Student: The target is an EF-hand domain-containing protein from Trametes: MSFYLKHRNFKVMASIFKISTGDRHSIRWEDFVHTMSALGFRYSTNKGSQRTFKPRRSELKPNFRCHEERQLDAYRQDVIAPKLTAHFGWTASSFKLKQ

The starting binder is an antibody Fv: VH: QVQLPESGPRLVKPSETLSLTCSVSGESISSIHAINTWIRQHPGKGLEWIGNIYFGGDADYSPSLKTRLTISIDTSKNQFYLRLNSATAADTAVYYCARTGNGYNKDTGTDEYNPVWGQGTTVTVSS VL: DIVMTQSPLSLPVTPGEPASISCRSSQSLVDSDGDIELDWYLQKPGQSPQLLIYLASNRYSGVPDRFSGSGSGTYFTLKISRVEAEDVGVYYCMQEQFEPYTFGQGTKVEIK

Computed backbone of the complex, before any changes:
Amino acid sequence: MSFYLKHRNFKVMASIFKISTGDRHSIRWEDFVHTMSALGFRYSTNKGSQRTFKPRRSELKPNFRCHEERQLDAYRQDVIAPKLTAHFGWTASSFKLKQ
Amino acid sequence: QVQLPESGPRLVKPSETLSLTCSVSGESISSIHAINTWIRQHPGKGLEWIGNIYFGGDADYSPSLKTRLTISIDTSKNQFYLRLNSATAADTAVYYCARTGNGYNKDTGTDEYNPVWGQGTTVTVSS
Amino acid sequence: DIVMTQSPLSLPVTPGEPASISCRSSQSLVDSDGDIELDWYLQKPGQSPQLLIYLASNRYSGVPDRFSGSGSGTYFTLKISRVEAEDVGVYYCMQEQFEPYTFGQGTKVEIK
């Protein structure tokens, strides 16, 4: 399944999944939340830094939980990428720039 | 405190566009926790969800209205909008805006954002 | 779409007596973390709806403790232990698990 994302959301996933050389950049938490919203997930908070992304439609994957970081640096992106792949099946090939 | 006054024309002619504004005061519309919602209530009937617009501007619409409906947001004005094209008498209702799905801390059982509804505005579609 | 069905639709009450309203959903409202995405609202005459109960059983801030919510899965109950005159209005259950968000038909509570 491929997602067609507007440029600002595509940049987020391109960084996390290293879609091309030079795509890696630090990601603000707000931009990650914005991208997850574009992918169909509403944002909910939990205790402490725990955050939940809930599917807006029944055909989407169930709740995804992760810790909030003000900035997702390269290390944090390398931690979250395999979690996103394990939960959603997402890879670099899942995301395409919307024309 | 947070308030959500609705504004717009109270009388709309059939086939014209129903346009409403929700003005958010007391907090920034840019909160990543908030879900901006339109809901309506037909005379003598129950509540009907119209749609949501999320942080960043993506929107979801009720299937029954989707083909005529646009919900949009302007963060610089702290407002979000409802536009319903090709109005008919069946669109006569009280229209509410709401900010729902706000942050809830289930460990403490308290809301970190309070869900808020506007006072509602009656729109009549009539010639 | 998740269909929400309330019962009864009209509930005449005597002040001081208990009241109970049920709500049934066409599919489970329990999410993958066990959260129950069911809310109760009261719309008093001439007012916008106000939240009473969220996540099936949590009283919203400022709501008197005579209101309680219970249930899981597809069947939910709002109880008022001692109805007061100020409790008149239309009560709605609402699901927020999946879009479109849907409401029950409403239960009109009035003094008999």

Where do they meet?

Tutor: Every structure and outcome here is computed, and none has been tested experimentally. Numbering is sequential along each chain; binder residues are marked heavy or light, and the rest are the target's. Heavy I32 rests against E30, V33 and Y43. Acidic side chains in light CDR1 face R42, K54 and R65, while heavy CDR2 and light CDR3 meet R56.

Student: Would heavy N to W at position 36, heavy G to S at position 57 and light E to M at position 96 hurt the binder's grip?

Tutor: No, they are predicted to improve it, making this candidate the current lead. Heavy W36 makes no lasting contact, heavy S57 grazes S37 and A38, and light M96 keeps a backbone hydrogen bond to R42. Some interactions disappear elsewhere, so the contacts leave the gain unexplained.

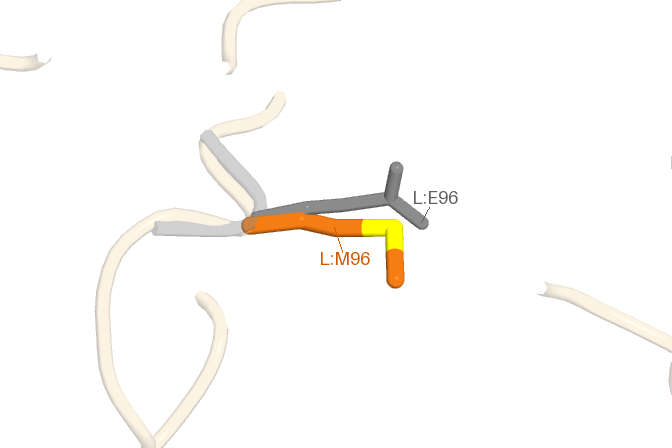
Light E to M at position 96, with the old side chain gray and the new orange; target residues, blue in other close-ups, are too distant to appear. Each close-up shows one of several predicted models, with close polar atoms joined by dashes; some don't hold up in repeat predictions, and the text doesn't count them.

Student: With heavy D to Q at position 60 and light F to W at position 98, would the complex be more or less stable?

Tutor: Less stable, in the model. Light W98 lies against R57 and S58 as phenylalanine does. Heavy Q60 still touches R56, but its neutral amide gives up the salt bridge, a likely cost.

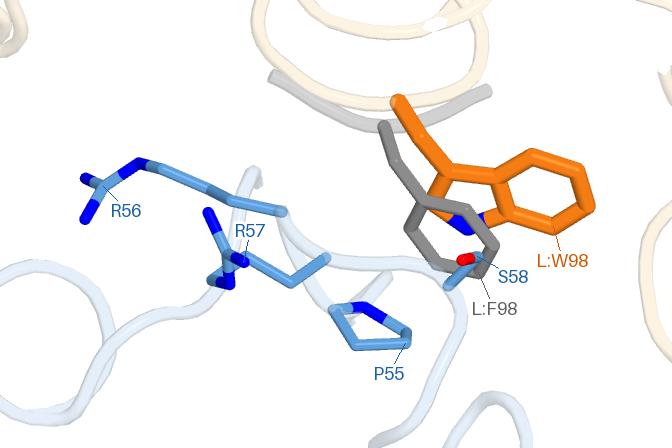
Light F to W at position 98, beside target R57 and S58.

Student: Would heavy I to Y at position 32 and light D to W at position 33 make binding worse or better?

Tutor: Far worse, by prediction. Heavy Y32 keeps the isoleucine's contacts, reaches W29 and hydrogen-bonds to E68. Light W33 lies against N63 and R65 but forfeits the R65 salt bridge, which may outweigh those additions.

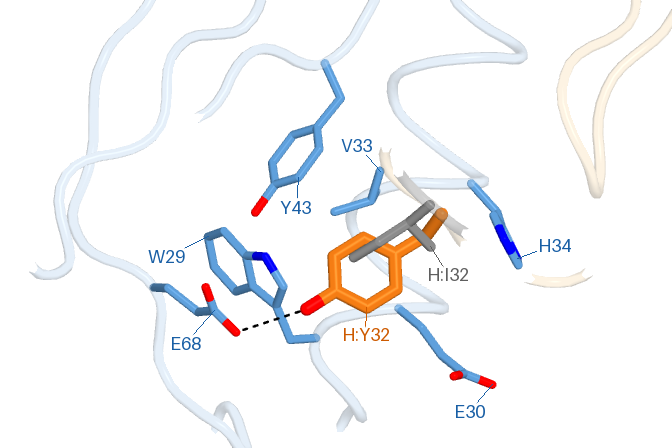
Heavy I to Y at position 32, among target W29, E30, V33, Y43 and E68.

Student: What do heavy I to L at position 35 and light S to T at position 32 do to the complex's strength?

Tutor: They are expected to weaken it. Heavy L35 sits more fully against R42, and light T32 adds P62 while keeping the hydrogen bond to N63's backbone. These contacts don't explain the decline.

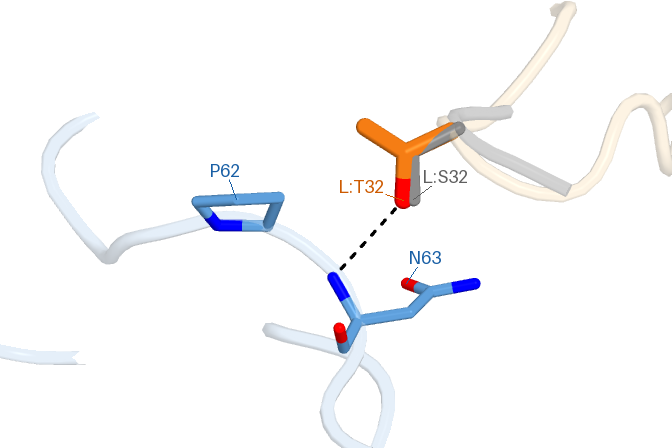
Light S to T at position 32, beside target P62 and N63.

Student: Do heavy I to L at position 32 and heavy Y to W at position 54 enhance affinity over the current lead?

Tutor: No, predicted affinity is diminished. Heavy L32 keeps the same neighbours, whereas the bulkier heavy W54 trades R56 for S37. Losing an aromatic face against arginine may be the cause.

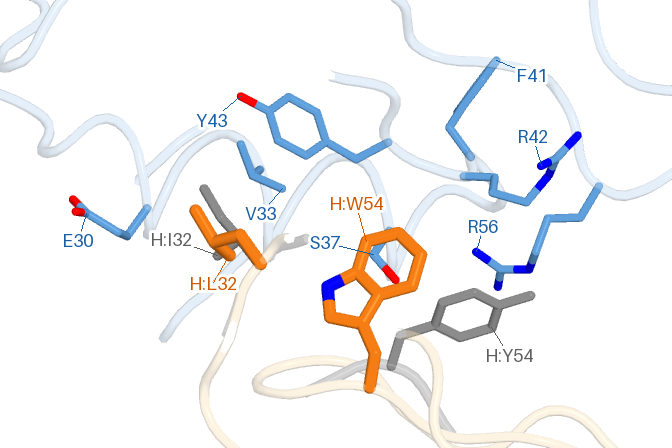
Heavy I to L at position 32 and Y to W at position 54, with target V33, S37, Y43 and R56.

Student: Does the candidate with heavy S to T at position 30 and light F to I at position 98 retain less affinity?

Tutor: No, it is predicted to hold more, and becomes the current lead. Heavy T30 gains a backbone hydrogen bond to H34, while light I98 keeps R57 and releases S58. The new bond may help, though neither mutation is tested alone.

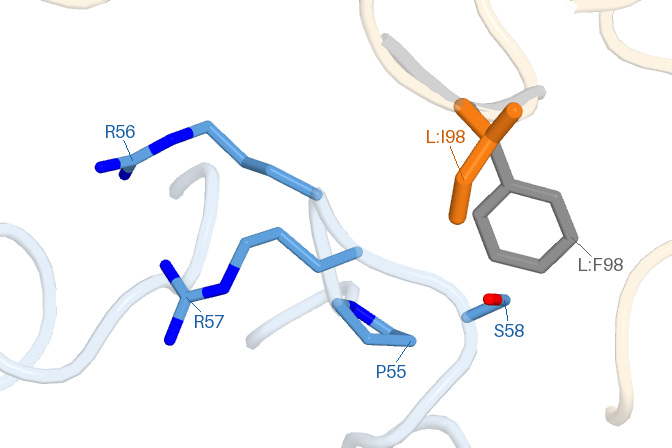
Light F to I at position 98, beside target R57 and S58.

Student: Would heavy I to W at position 35, heavy Y to L at position 54 and light D to Q at position 31 hurt the grip?

Tutor: Yes, modelled binding weakens sharply. Light Q31 loses the K54 salt bridge and N63 hydrogen bond. Heavy W35 leaves R42 for S37 and R56, and heavy L54 surrenders the tyrosine's packing against all three. Any of these could contribute.

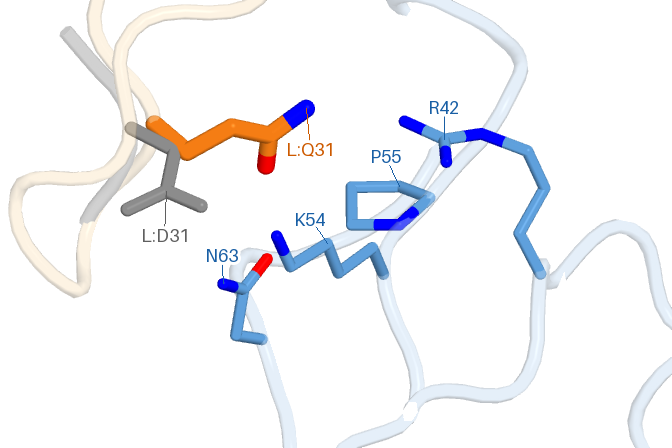
Light D to Q at position 31, near target K54 and N63.

Student: With heavy D to L at position 60 and light D to V at position 31, is the complex more or less stable?

Tutor: Much less stable, as computed. Heavy L60 touches R56 and R57, and light V31 only brushes N63. The salt bridges to R56 and K54 vanish, suggesting that hydrocarbon is a poor substitute for charge here.

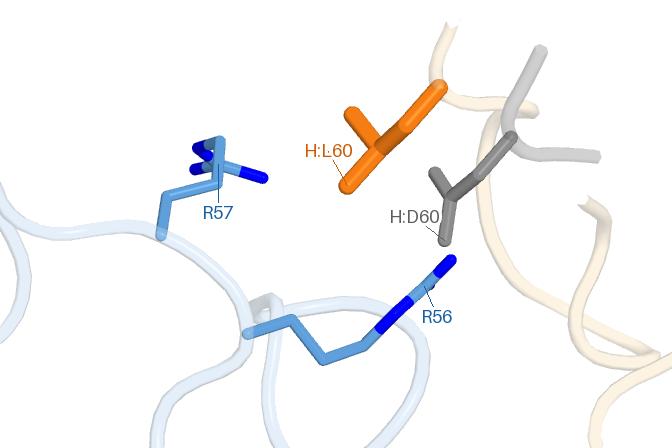
Heavy D to L at position 60, beside target R56 and R57.

Student: Would heavy Y to Q at position 104 and light I to W at position 98 make binding worse or better?

Tutor: Neither, by prediction, so the current lead stays. Heavy Q104 replaces glancing contacts at T45 and N46 with a backbone hydrogen bond to K54, and light W98 spreads beyond R57 to cover P55 through S58. The extra contact brings no evident benefit.

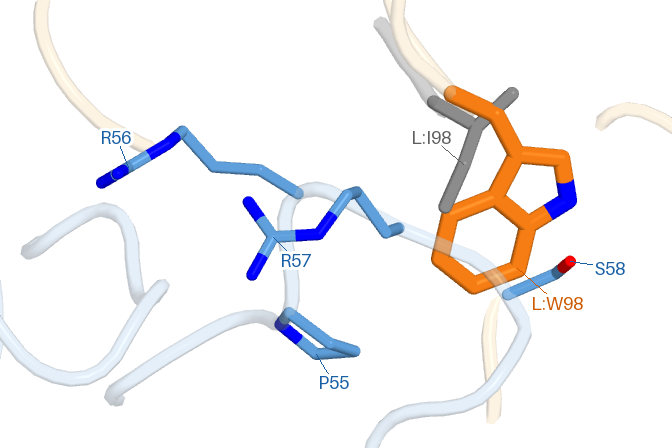
Light I to W at position 98, along target P55 through S58.

Student: What do heavy D to Y at position 60 and light E to D at position 99 do to the complex?

Tutor: They weaken it in the model. Light D99, though shorter, preserves the backbone hydrogen bond and salt bridge with R56. Heavy Y60 loses its own bridge and scarcely reaches that arginine, making it the likelier cause.

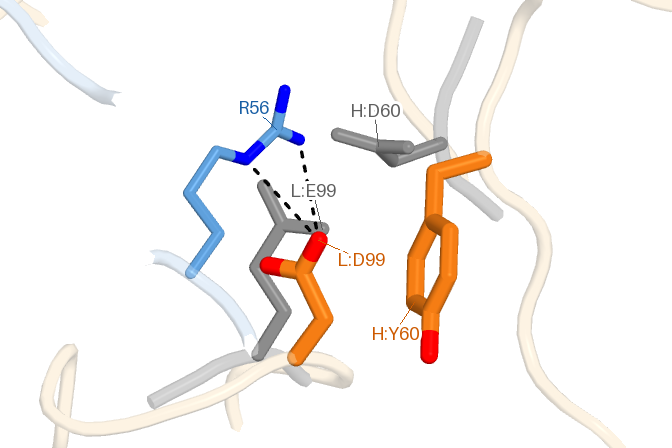
Light E to D at position 99 and heavy D to Y at position 60, around target R56.

Student: Do heavy I to V at position 35, heavy F to T at position 55 and light D to L at position 33 enhance affinity?

Tutor: No, computed affinity is greatly diminished. The smaller heavy V35 loses R42, heavy T55 nearly loses H34, and light L33 keeps its packing without the N63 hydrogen bond or R65 salt bridge. Both fit and charge pairing probably suffer.

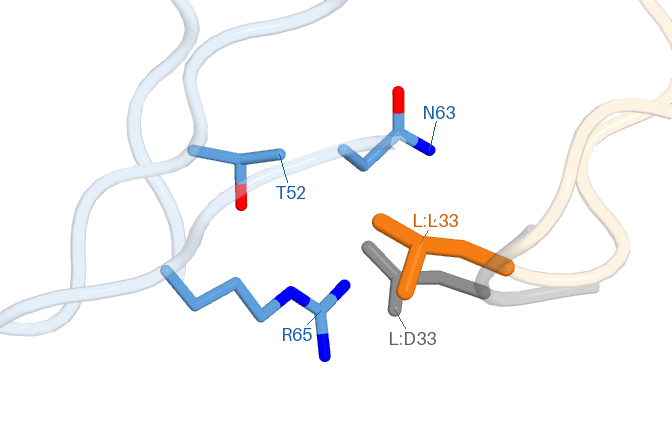
Light D to L at position 33, beside target N63 and R65.

Student: With heavy N to E at position 102 and light Y to V at position 101, does the binder retain less affinity?

Tutor: No, it is predicted to retain about the same, and the current lead stands. Heavy E102 exchanges Y43 for hydrogen bonds with S44, T45 and N46; light V101 drops faint contacts with R42 and R56. Stripping water from the glutamate may offset its new bonds.

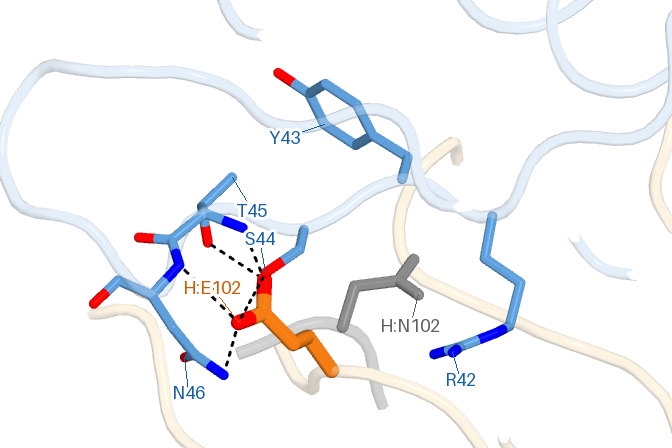
Heavy N to E at position 102, along target R42 through N46.

Student: Would light Q to L at position 97 and light Y to W at position 101 hurt the grip?

Tutor: No, the predicted grip improves, and this candidate becomes the current lead. Light L97 grazes P55 as glutamine does, and light W101 loses the tyrosine's faint contacts. Elsewhere, heavy S57 gains a hydrogen bond to R56, and heavy N102 switches its bond from Y43 to T45, so the benefit may be indirect.

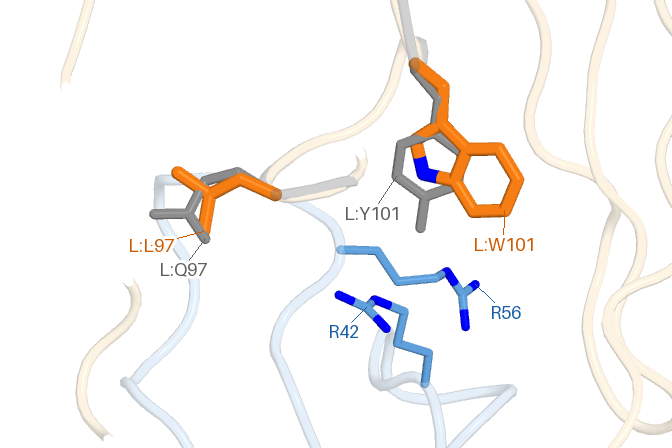
Light Q to L at position 97 and Y to W at position 101, with target R42 and R56.

Student: With heavy I to V at position 35, G to V at position 56 and D to K at position 111, is the complex more or less stable?

Tutor: Less stable in the model, and the binder shifts. Heavy V35 loses R42, heavy V56 loses the backbone hydrogen bond to N9, and heavy K111 no longer brushes T45. Glycine may permit a loop shape that valine resists.

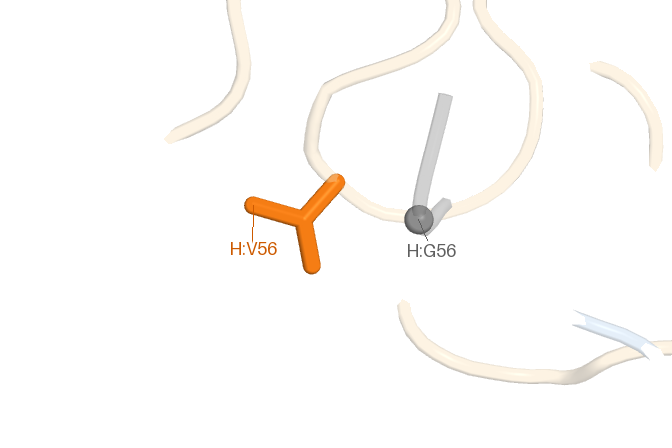
Heavy G to V at position 56, with the old binder laid onto the new pose and no target residue near enough to draw.

Student: Would heavy T to N at position 30, heavy I to K at position 35 and light S to E at position 32 make binding worse or better?

Tutor: Much worse, by prediction. Heavy N30 and light E32 lose the hydrogen bonds to H34 and N63, respectively. Heavy K35 still touches R42 but brings a positive charge that probably repels it.

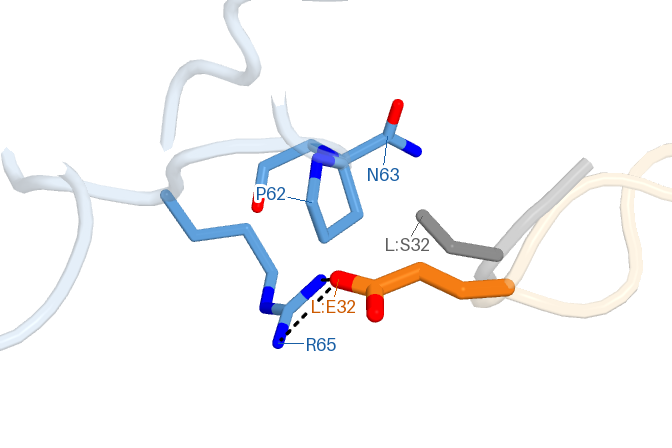
Light S to E at position 32, near target P62, N63 and R65.

Student: What do heavy Y to F at position 54 and heavy S to Y at position 57 do to the complex?

Tutor: They are predicted to weaken it severely. Heavy F54 keeps R56 but loses R42. Heavy Y57 abandons hydrogen bonds with S37 and R56 to lie against R8 and H34. The binder repositions, perhaps because the ring cannot fit where serine sits.

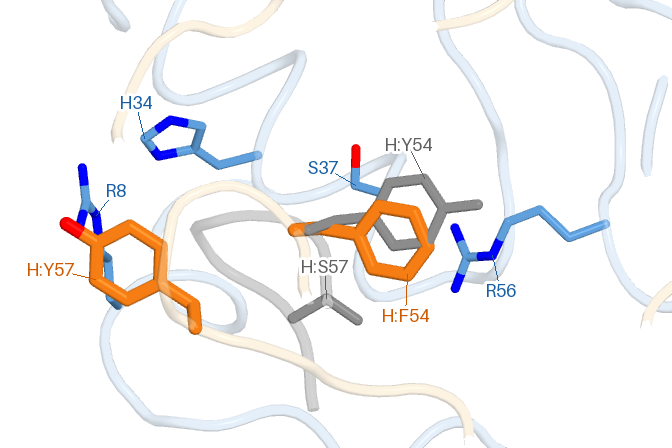
Heavy S to Y at position 57 and Y to F at position 54, with the old binder overlaid on the new pose near target R8, H34, S37 and R56.

Student: Do heavy F to H at position 55 and light D to Y at position 33 enhance affinity?

Tutor: No, expected affinity is diminished, and the binder again shifts. Heavy H55 replaces packing against H34 with a backbone hydrogen bond. Light Y33 reaches T52 and bonds to R65's backbone, but loses the N63 hydrogen bond and R65 salt bridge, plausibly a poor exchange.

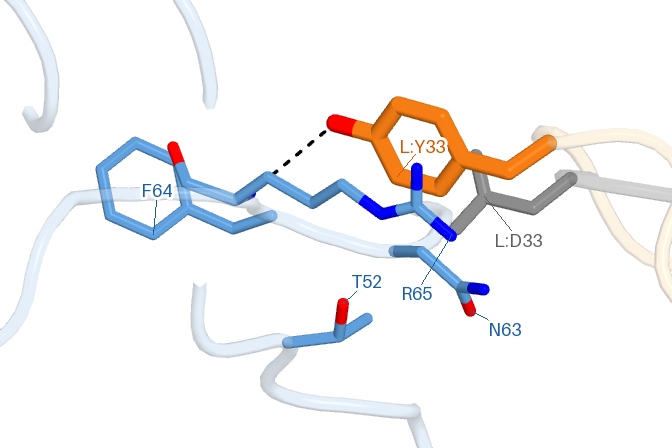
Light D to Y at position 33, beside target T52, N63 and R65.

Student: Which design comes out best overall?

Tutor: The current lead, carrying heavy T30, W36 and S57 with light M96, L97, I98 and W101. It is predicted to bind far better than the start, with a confidently modelled interface: VH: QVQLPESGPRLVKPSETLSLTCSVSGESITSIHAIWTWIRQHPGKGLEWIGNIYFGSDADYSPSLKTRLTISIDTSKNQFYLRLNSATAADTAVYYCARTGNGYNKDTGTDEYNPVWGQGTTVTVSS VL: DIVMTQSPLSLPVTPGEPASISCRSSQSLVDSDGDIELDWYLQKPGQSPQLLIYLASNRYSGVPDRFSGSGSGTYFTLKISRVEAEDVGVYYCMQMLIEPWTFGQGTKVEIK

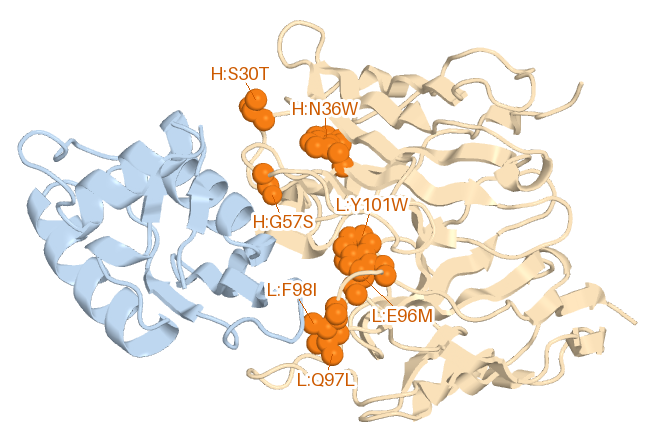
The final complex, with the target pale blue, the binder pale orange and the changed side chains as orange spheres.

Student: What does this target want from a binder?

Tutor: The predictions favor acids facing its basic residues: light D31, D35 and E37 around K54, light D33 at R65, and heavy D60 and light E99 at R56. They favor aliphatic heavy I32 against V33 and Y43 and heavy I35 against R42, with aromatic heavy Y54 against R42 and R56 and heavy F55 against H34. Small residues supply hydrogen bonds at heavy T30, G56 and S57 and light S32.

Because the mutations come in groups, individual roles remain inferences. Still, the predictions argue against removing the charge from heavy D60 or light D31 and D33, replacing heavy I35 or Y54, or enlarging heavy G56 or S57. Extra contact alone does not reliably improve modelled binding.